# Reading a nanobody interface, one step at a time

The starting design is a nanobody that sits against helices and neighbouring strands of a pyridoxamine 5'-phosphate oxidase family protein from Mycobacterium ostraviense. All structures and outcomes here are computed, so each gain or loss in binding is a prediction rather than a measurement.

Target sequence: MLSGSTALLAYNGHDGLPRVVPVGFYWTGDRIVVSTAPTSPKAHALSRRPQVALTIDTGSAPEEAKALLVRGLATLQTVDGVTDEYLAAARRSMDEPQLAEFEHNVRSTYKQMVRISIEPGAGRGFMTLAPAGYRCSSRT

Starting nanobody: QVQLVESGGGLVRTGGSLRLSCAASGSIISENPVKWYRQAPGLQREWIATIPRFMMTVYASSVEGRFTGSRENEETVYLYLNNLEPEDTAVYYCEVRDRRTKVRYWGQGTQVTVSS

Predicted complex (target, then binder):
């Protein structure tokens, strides 16, 4: 699951109202990183209201489906150029010829990125594994 | 059968906007990067954007700041064309390479015409 590349991110928008968006991510071993443009609405909103929740789903058959549920706080860092985490996430969706072209083009497109780091235990946060589709078992 | 279908082209004035879509049934769009190309009359096909799965879209310098790629559902990606100029007149194509099978799919294209 943490080797996957996409999640659903819940956050509070600039107006204080909830947003849920699909995002690419990379797991560093101790935090979830989402890279975005400096002008992104989510970067602006999270700088003021850093509480987040995420779900990461295996996308497997219903009986094998699992969801990782994460709550935590976002911290933001402006990075010159392209984040290493952005490229690491891209490698999961592209093969070598396509990846080399993509890396060249992304470095041409973005002079800066915002690294959004989410530590699952920060604040009143947690990270837990649950069955997706929520199987109801009455057995003891 | 996988079939990509572009739509949303049309005639607009300079400074106008259009929304193109690239659609297919099934999982081909939701599971793979989607690339946009265009071909103006008498010119070679030009890459203009790559829309990865739920990561920031990457653009050619000729369209950066004016075009925006978006994934709004699992079977469709969009390309929003803003501040259009006559030089943006072209047939716009989407392309997906299925990373599992290595098969490339192209749509038939949608015409964008920008008048002065």
């Amino acid at each position: 699951m943490l080797s996957g590349s996409t999640a659903l991110l819940a956050y509070n928008g600039h107006d204080g109202l909830p947003r849920v968006v699909p995002v690419g991510f990379y797991w560093t071993g101790d935090r979830i990183v989402v890279s975005t443009a400096p002008t992104s609405p989510k970067a602006h909103a999270l700088s003021r209201r850093p509480q987040v929740a995420l779900t990461i789903d295996t996308g497997s058959a219903p009986e094998e489906a699992k969801a990782l549920l994460v709550r935590g706080l976002a911290t933001l860092q402006t990075v010159d150029g392209v984040t290493d985490e952005y490229l690491a996430a891209a490698r999961r969706s592209m093969d070598e010829p396509q990846l080399a072209e993509f890396e060249h083009n992304v470095r041409s497109t973005y002079k800066q990125m915002v690294r959004i780091s989410i530590e699952p235990g920060a604040g009143r946060g947690f990270m837990t594994l649950a069955p997706a589709g929520y199987r109801c078992s009455s057995r003891t | 059968q996988v079939q990509l279908v572009e739509s949303g082209g049309g005639l607009v004035r300079t400074g106008g906007s259009l929304r193109l879509s690239c659609a297919a049934s099934g999982s081909i769009i939701s599971e793979n990067p989607v690339k946009w190309y265009r071909q103006a009359p008498g010119l070679q096909r030009e890459w203009i954007a790559t829309i990865p799965r739920f990561m920031m879209t990457v653009y050619a310098s000729s369209v950066e700041g004016r075009f925006t790629g978006s994934r709004e559902n699992e079977e469709t990606v969009y390309l929003y064309l803003n501040n259009l100029e006559p030089e943006d007149t072209a047939v716009y194509y989407c392309e997906v390479r299925d990373r599992r099978t290595k098969v490339r799919y192209w749509g038939q294209g949608t015409q964008v015409t920008v008048s002065s």

Numbering runs sequentially along each chain, not by an antibody scheme. Every change is made in the binder.

The binder's CDR2 loop supplies most of the contact. Its Phe54 lies against target Thr6, Pro22 and Val23, its Met55 and Met56 meet target Tyr86, and its Val58 rests on the helix bearing target Phe102. From CDR1, Lys35 forms a salt bridge with target Glu101, while Arg97 and Lys102 of CDR3 pair with target Asp95.

## Step 1

What happens on changing Phe54 to His and Met56 to Leu?

The result is a better predicted binder, and it becomes the running best. His54 keeps a flat ring against target Thr6, Pro22 and Val23, along with the backbone hydrogen bond to Gly24. Leu56 occupies methionine's place among target Thr36, Ala37, Tyr86, Tyr110 and Met113. The contacts are unchanged, so they do not explain the gain, and neither change can be credited alone.

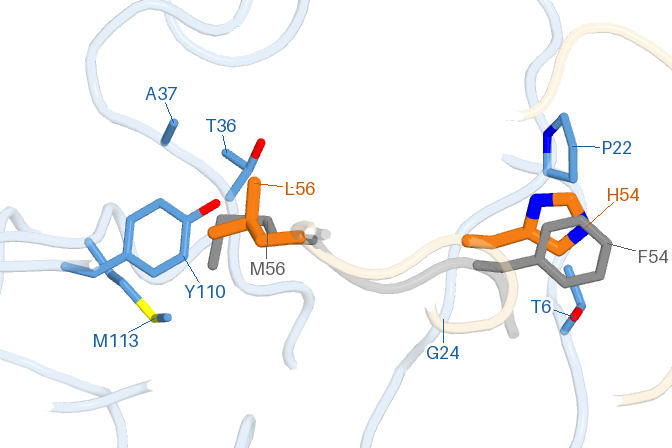
Phe54 to His and Met56 to Leu near target Thr6, Pro22, Thr36 and Tyr110, with old side chains gray, new ones orange and target residues blue. Only one of the repeated predictions is pictured each time, with dashes for its possible hydrogen bonds; the description keeps to bonds found in a majority of the models.

## Step 2

How does the design respond to Pro33 to Glu with Lys35 to Gln?

It becomes a far poorer predicted binder. In CDR1, Pro33 rested against target Met94, which Glu33 only grazes. Neutral Gln35 gives up the salt bridge to target Glu101 and finds no lasting partner. Either loss could matter.

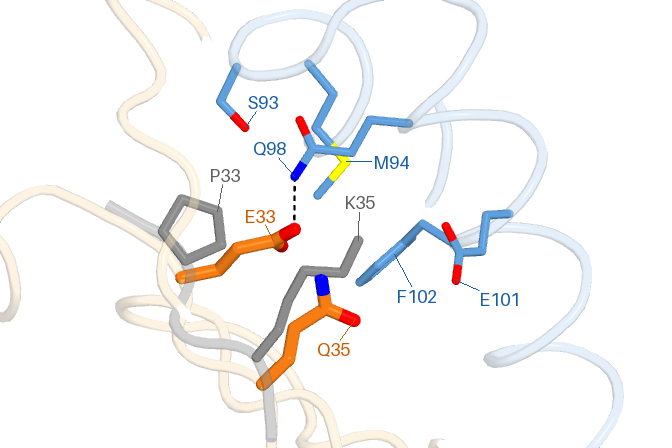
Pro33 to Glu and Lys35 to Gln, shown with target Met94 and Glu101.

## Step 3

What follows from Met55 to Lys?

A much poorer predicted binder follows. Met55 lies against target Tyr86, Ala89 and Ala90, whereas the lysine variant cannot be placed reliably on the target. Both side chains are long and flexible, so the likely problem is bringing a charge into a largely nonpolar patch.

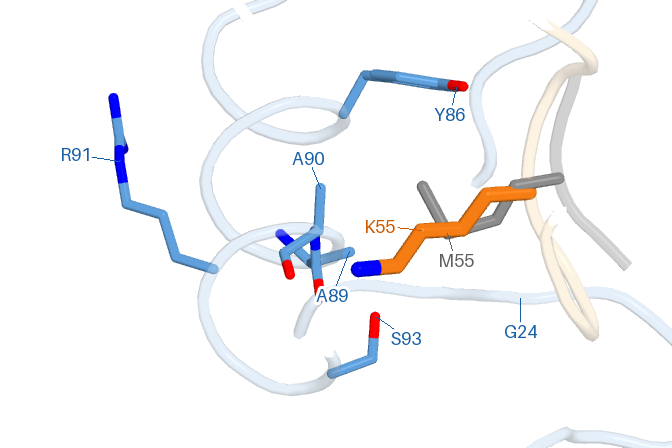
Met55 to Lys, overlaid on the earlier design's pose beside target Tyr86, Ala89 and Ala90.

## Step 4

What is the effect of Val58 to Thr together with Tyr59 to Arg?

This pair makes a far poorer predicted binder. Thr58 trades valine's contact with target Phe102 for Thr109. Arg59 retains the backbone hydrogen bond to target Thr109 but loses tyrosine's packing there. Farther away, binder Pro33 leaves target Met94 and binder Arg97 loses its salt bridge. A hydroxyl may suit the surface near target Phe102 less well than a methyl, though both changes could contribute.

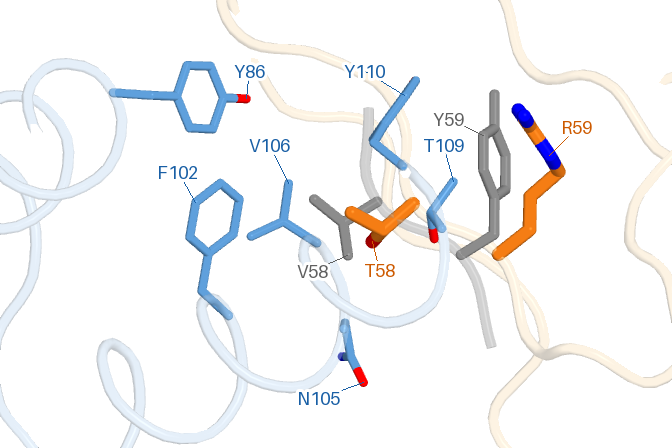
Val58 to Thr and Tyr59 to Arg, with target Phe102, Asn105, Val106 and Thr109.

## Step 5

How does Leu56 to Ile fare?

The variant is a much poorer predicted binder. Leucine nestles between target Thr36, Tyr86 and Tyr110, but with isoleucine no dependable arrangement emerges. The two are isomers, which points to shape: isoleucine branches at the beta carbon, next to the backbone, where room may be scarce.

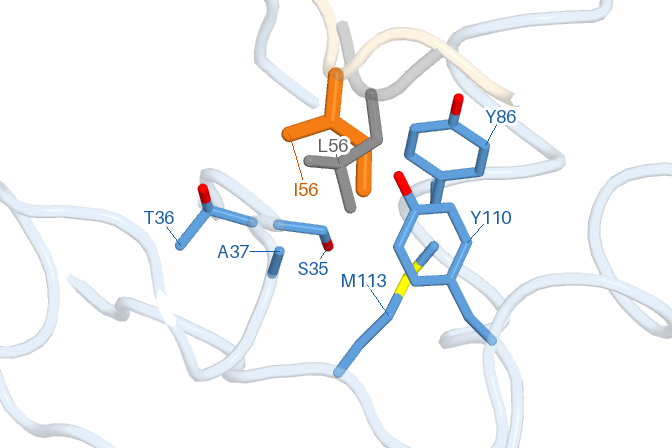
Leu56 to Ile among target Thr36, Tyr86, Tyr110 and Met113.

## Step 6

What comes of combining His54 to Tyr with Tyr59 to Arg?

The combination is a poorer predicted binder. Tyr54 preserves histidine's contacts with target Thr6, Pro22, Val23 and Gly24. Arg59 again keeps the backbone bond to target Thr109 without the packing. That missing contact is a plausible cost, but the larger ring at 54 cannot be cleared of blame.

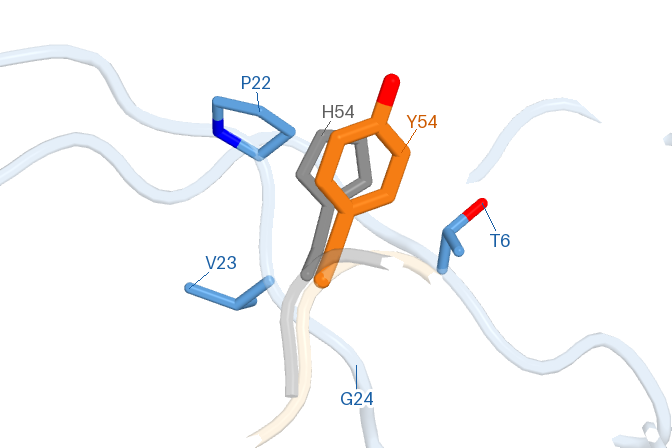
His54 to Tyr beside target Thr6, Pro22, Val23 and Gly24.

## Step 7

Where do Val58 to Ile and Arg97 to Tyr leave the design?

They leave it a poorer predicted binder. Ile58 keeps valine's partners and also reaches target Thr109 and Tyr110. Tyr97 touches target Gln98 but cannot replace arginine's salt bridge to Asp95. The lost charge pair may outweigh the added contact, or isoleucine may crowd its site.

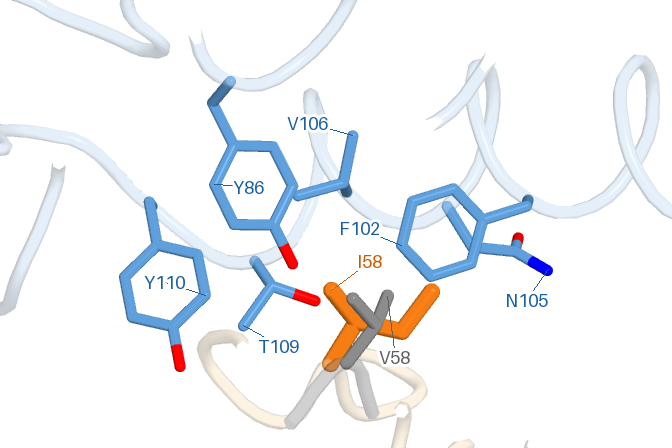
Val58 to Ile, with target Phe102, Val106, Thr109 and Tyr110.

## Step 8

What do His54 to Ser and Met55 to Ile do together?

They yield a far poorer predicted binder, whose position on the target is uncertain. Serine removes the ring that covered target Pro22 and Val23, and isoleucine puts a shorter, branched group where methionine reached Tyr86 and Ala90. Their separate effects are unknown.

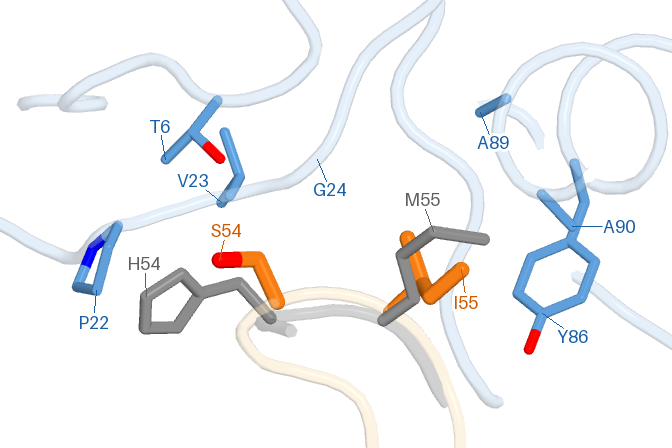
His54 to Ser and Met55 to Ile near target Pro22, Val23, Tyr86 and Ala90.

## Step 9

What about His54 to Gly?

This too is a far poorer predicted binder. The backbone bond to target Gly24 survives, but the contacts with Thr6, Pro22 and Val23 vanish, and binder Pro33 slips off target Met94. The backbone bond alone appears insufficient, and glycine may also loosen the loop.

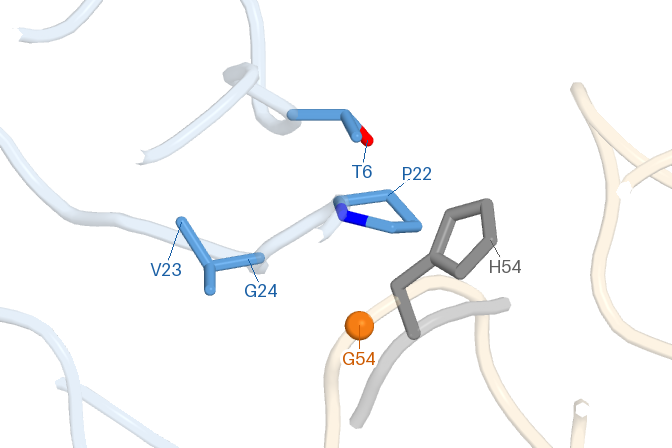
His54 to Gly, with target Thr6, Pro22, Val23 and Gly24.

## Step 10

How does the prediction respond to Arg53 to Gln?

The variant is neither a clearly better nor a clearly poorer predicted binder, so arginine stays. Arg53 only brushes target Gly4 and Thr6, while Gln53 hydrogen-bonds to Ser5. Binder Pro33 gains target Ser93, and binder Met55 loses target Ala90. These small shifts may cancel, and a new hydrogen bond need not bring a net gain.

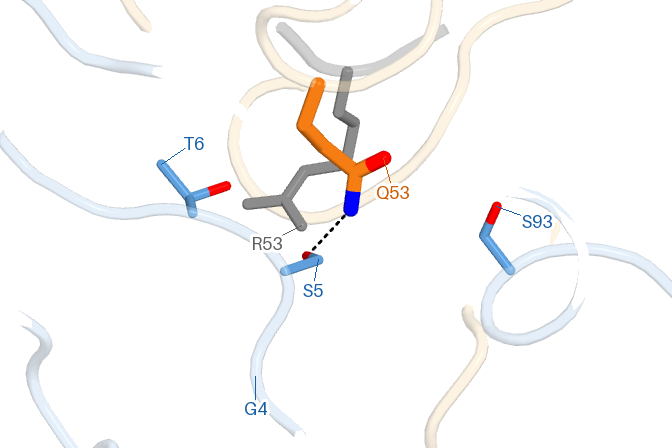
Arg53 to Gln near target Gly4, Ser5 and Thr6.

## Step 11

What results from Thr50 to Leu with Leu56 to Trp?

The design is a much poorer predicted binder and has no trustworthy placement. Thr50 already touches target Phe102, and Leu56 already reaches Tyr86 and Tyr110. Both replacements are bulkier, so crowding at either site is a reasonable guess.

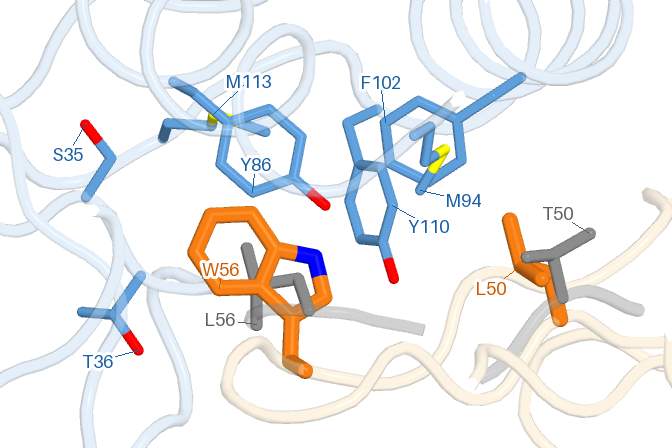
Thr50 to Leu and Leu56 to Trp, with target Tyr86, Phe102 and Tyr110.

## Step 12

How does Leu56 to Thr turn out?

Threonine gives a far poorer predicted binder, and the modelled complex is too uncertain to show what replaces leucine's contacts. Threonine is smaller and more polar than isoleucine but shares its beta branch, strengthening the suspicion that this shape fits badly beside target Tyr86 and Tyr110.

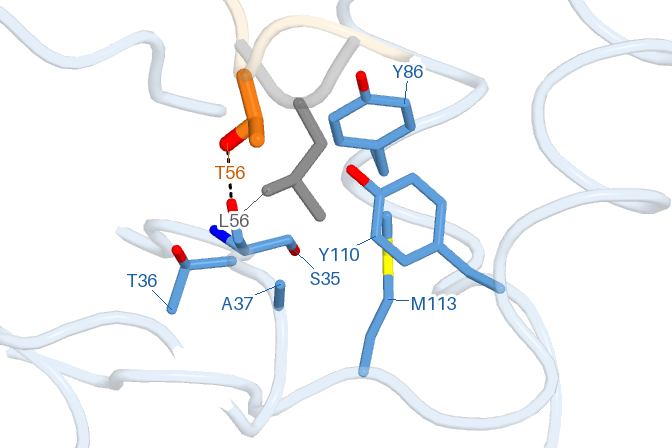
Leu56 to Thr among target Thr36, Tyr86, Tyr110 and Met113.

## Step 13

What happens with Leu56 to Glu and Val58 to Pro?

A better predicted binder emerges and takes over as the running best. Glu56, unbranched at the beta carbon, loses target Met113 but keeps leucine's other contacts and adds hydrogen bonds to Thr36 and the backbone of Ala37. Pro58 retains valine's partners, target Phe102, Asn105 and Val106, and may stiffen the loop. Either change could drive the gain.

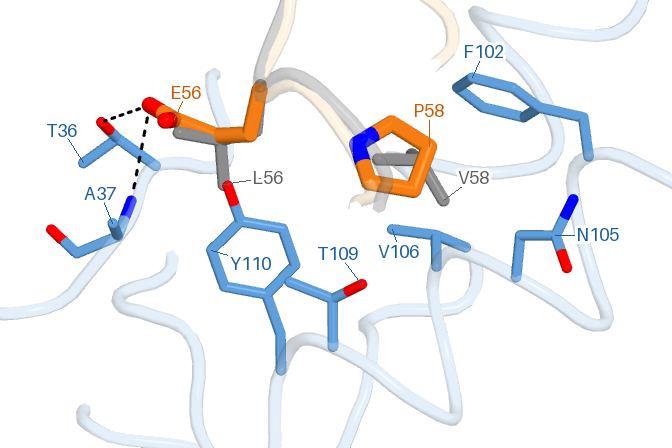
Leu56 to Glu and Val58 to Pro, with target Thr36, Ala37, Phe102 and Val106.

## Step 14

What is the outcome of Pro58 to Leu with Arg97 to Val?

Compared with the running best, it is a far poorer predicted binder, with no convincing fit. Leucine puts a longer side chain where proline's compact ring met target Phe102 and Val106. Valine removes the charge that paired with target Asp95. Either may be responsible.

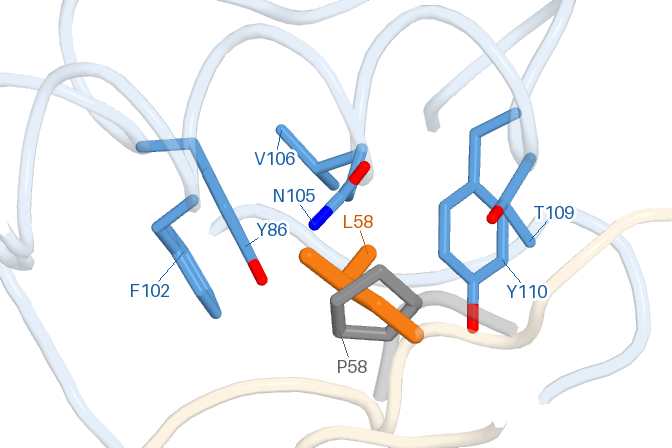
Pro58 to Leu, overlaid on the earlier design's pose near target Phe102, Asn105 and Val106.

## Step 15

What does Glu56 to Pro do?

It produces a better predicted binder and is kept. Pro56 gives up glutamate's hydrogen bonds to target Thr36 and Ala37, yet holds the backbone bond to Tyr86. It still lies against target Thr36, Tyr86 and Tyr110, and now meets Ser35 and Met113. A snug ring and a restrained backbone may be worth more here than polar bonds that require shedding water.

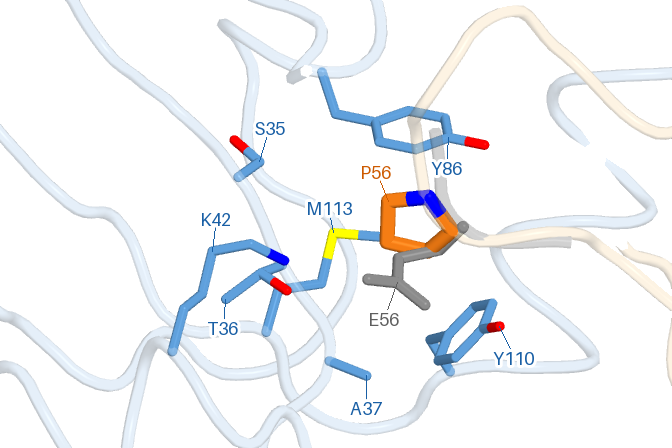
Glu56 to Pro among target Ser35, Thr36, Tyr86, Tyr110 and Met113.

## What this target wants

The overall best carries Phe54 to His, Met56 to Pro and Val58 to Pro. It is a far better predicted binder than the start, with a confidently modelled interface.

Final nanobody: QVQLVESGGGLVRTGGSLRLSCAASGSIISENPVKWYRQAPGLQREWIATIPRHMPTPYASSVEGRFTGSRENEETVYLYLNNLEPEDTAVYYCEVRDRRTKVRYWGQGTQVTVSS

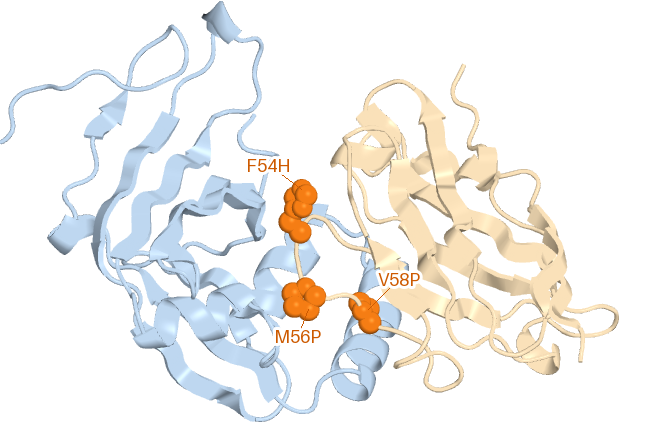
The final complex, with the target pale blue, the binder pale orange and side chains that differ from the start as orange spheres.

The predictions favor an interface carried by CDR2. Binder position 54 suits a ring such as histidine against target Pro22 and Val23, and position 55 suits methionine's uncharged reach toward target Tyr86 and Ala90. Position 56 accepts varied chemistry but does best with proline, tried only alongside Pro58. Position 58 appears to suit a compact nonpolar group against target Phe102.

Around this core, the predictions favor keeping binder Pro33 and Tyr59, along with the positive charges of Lys35 and Arg97 opposite target Glu101 and Asp95, although none was changed alone. They argue against glycine at 54, lysine at 55, beta-branched residues at 56 and, less certainly, added bulk at 50, 56 or 58.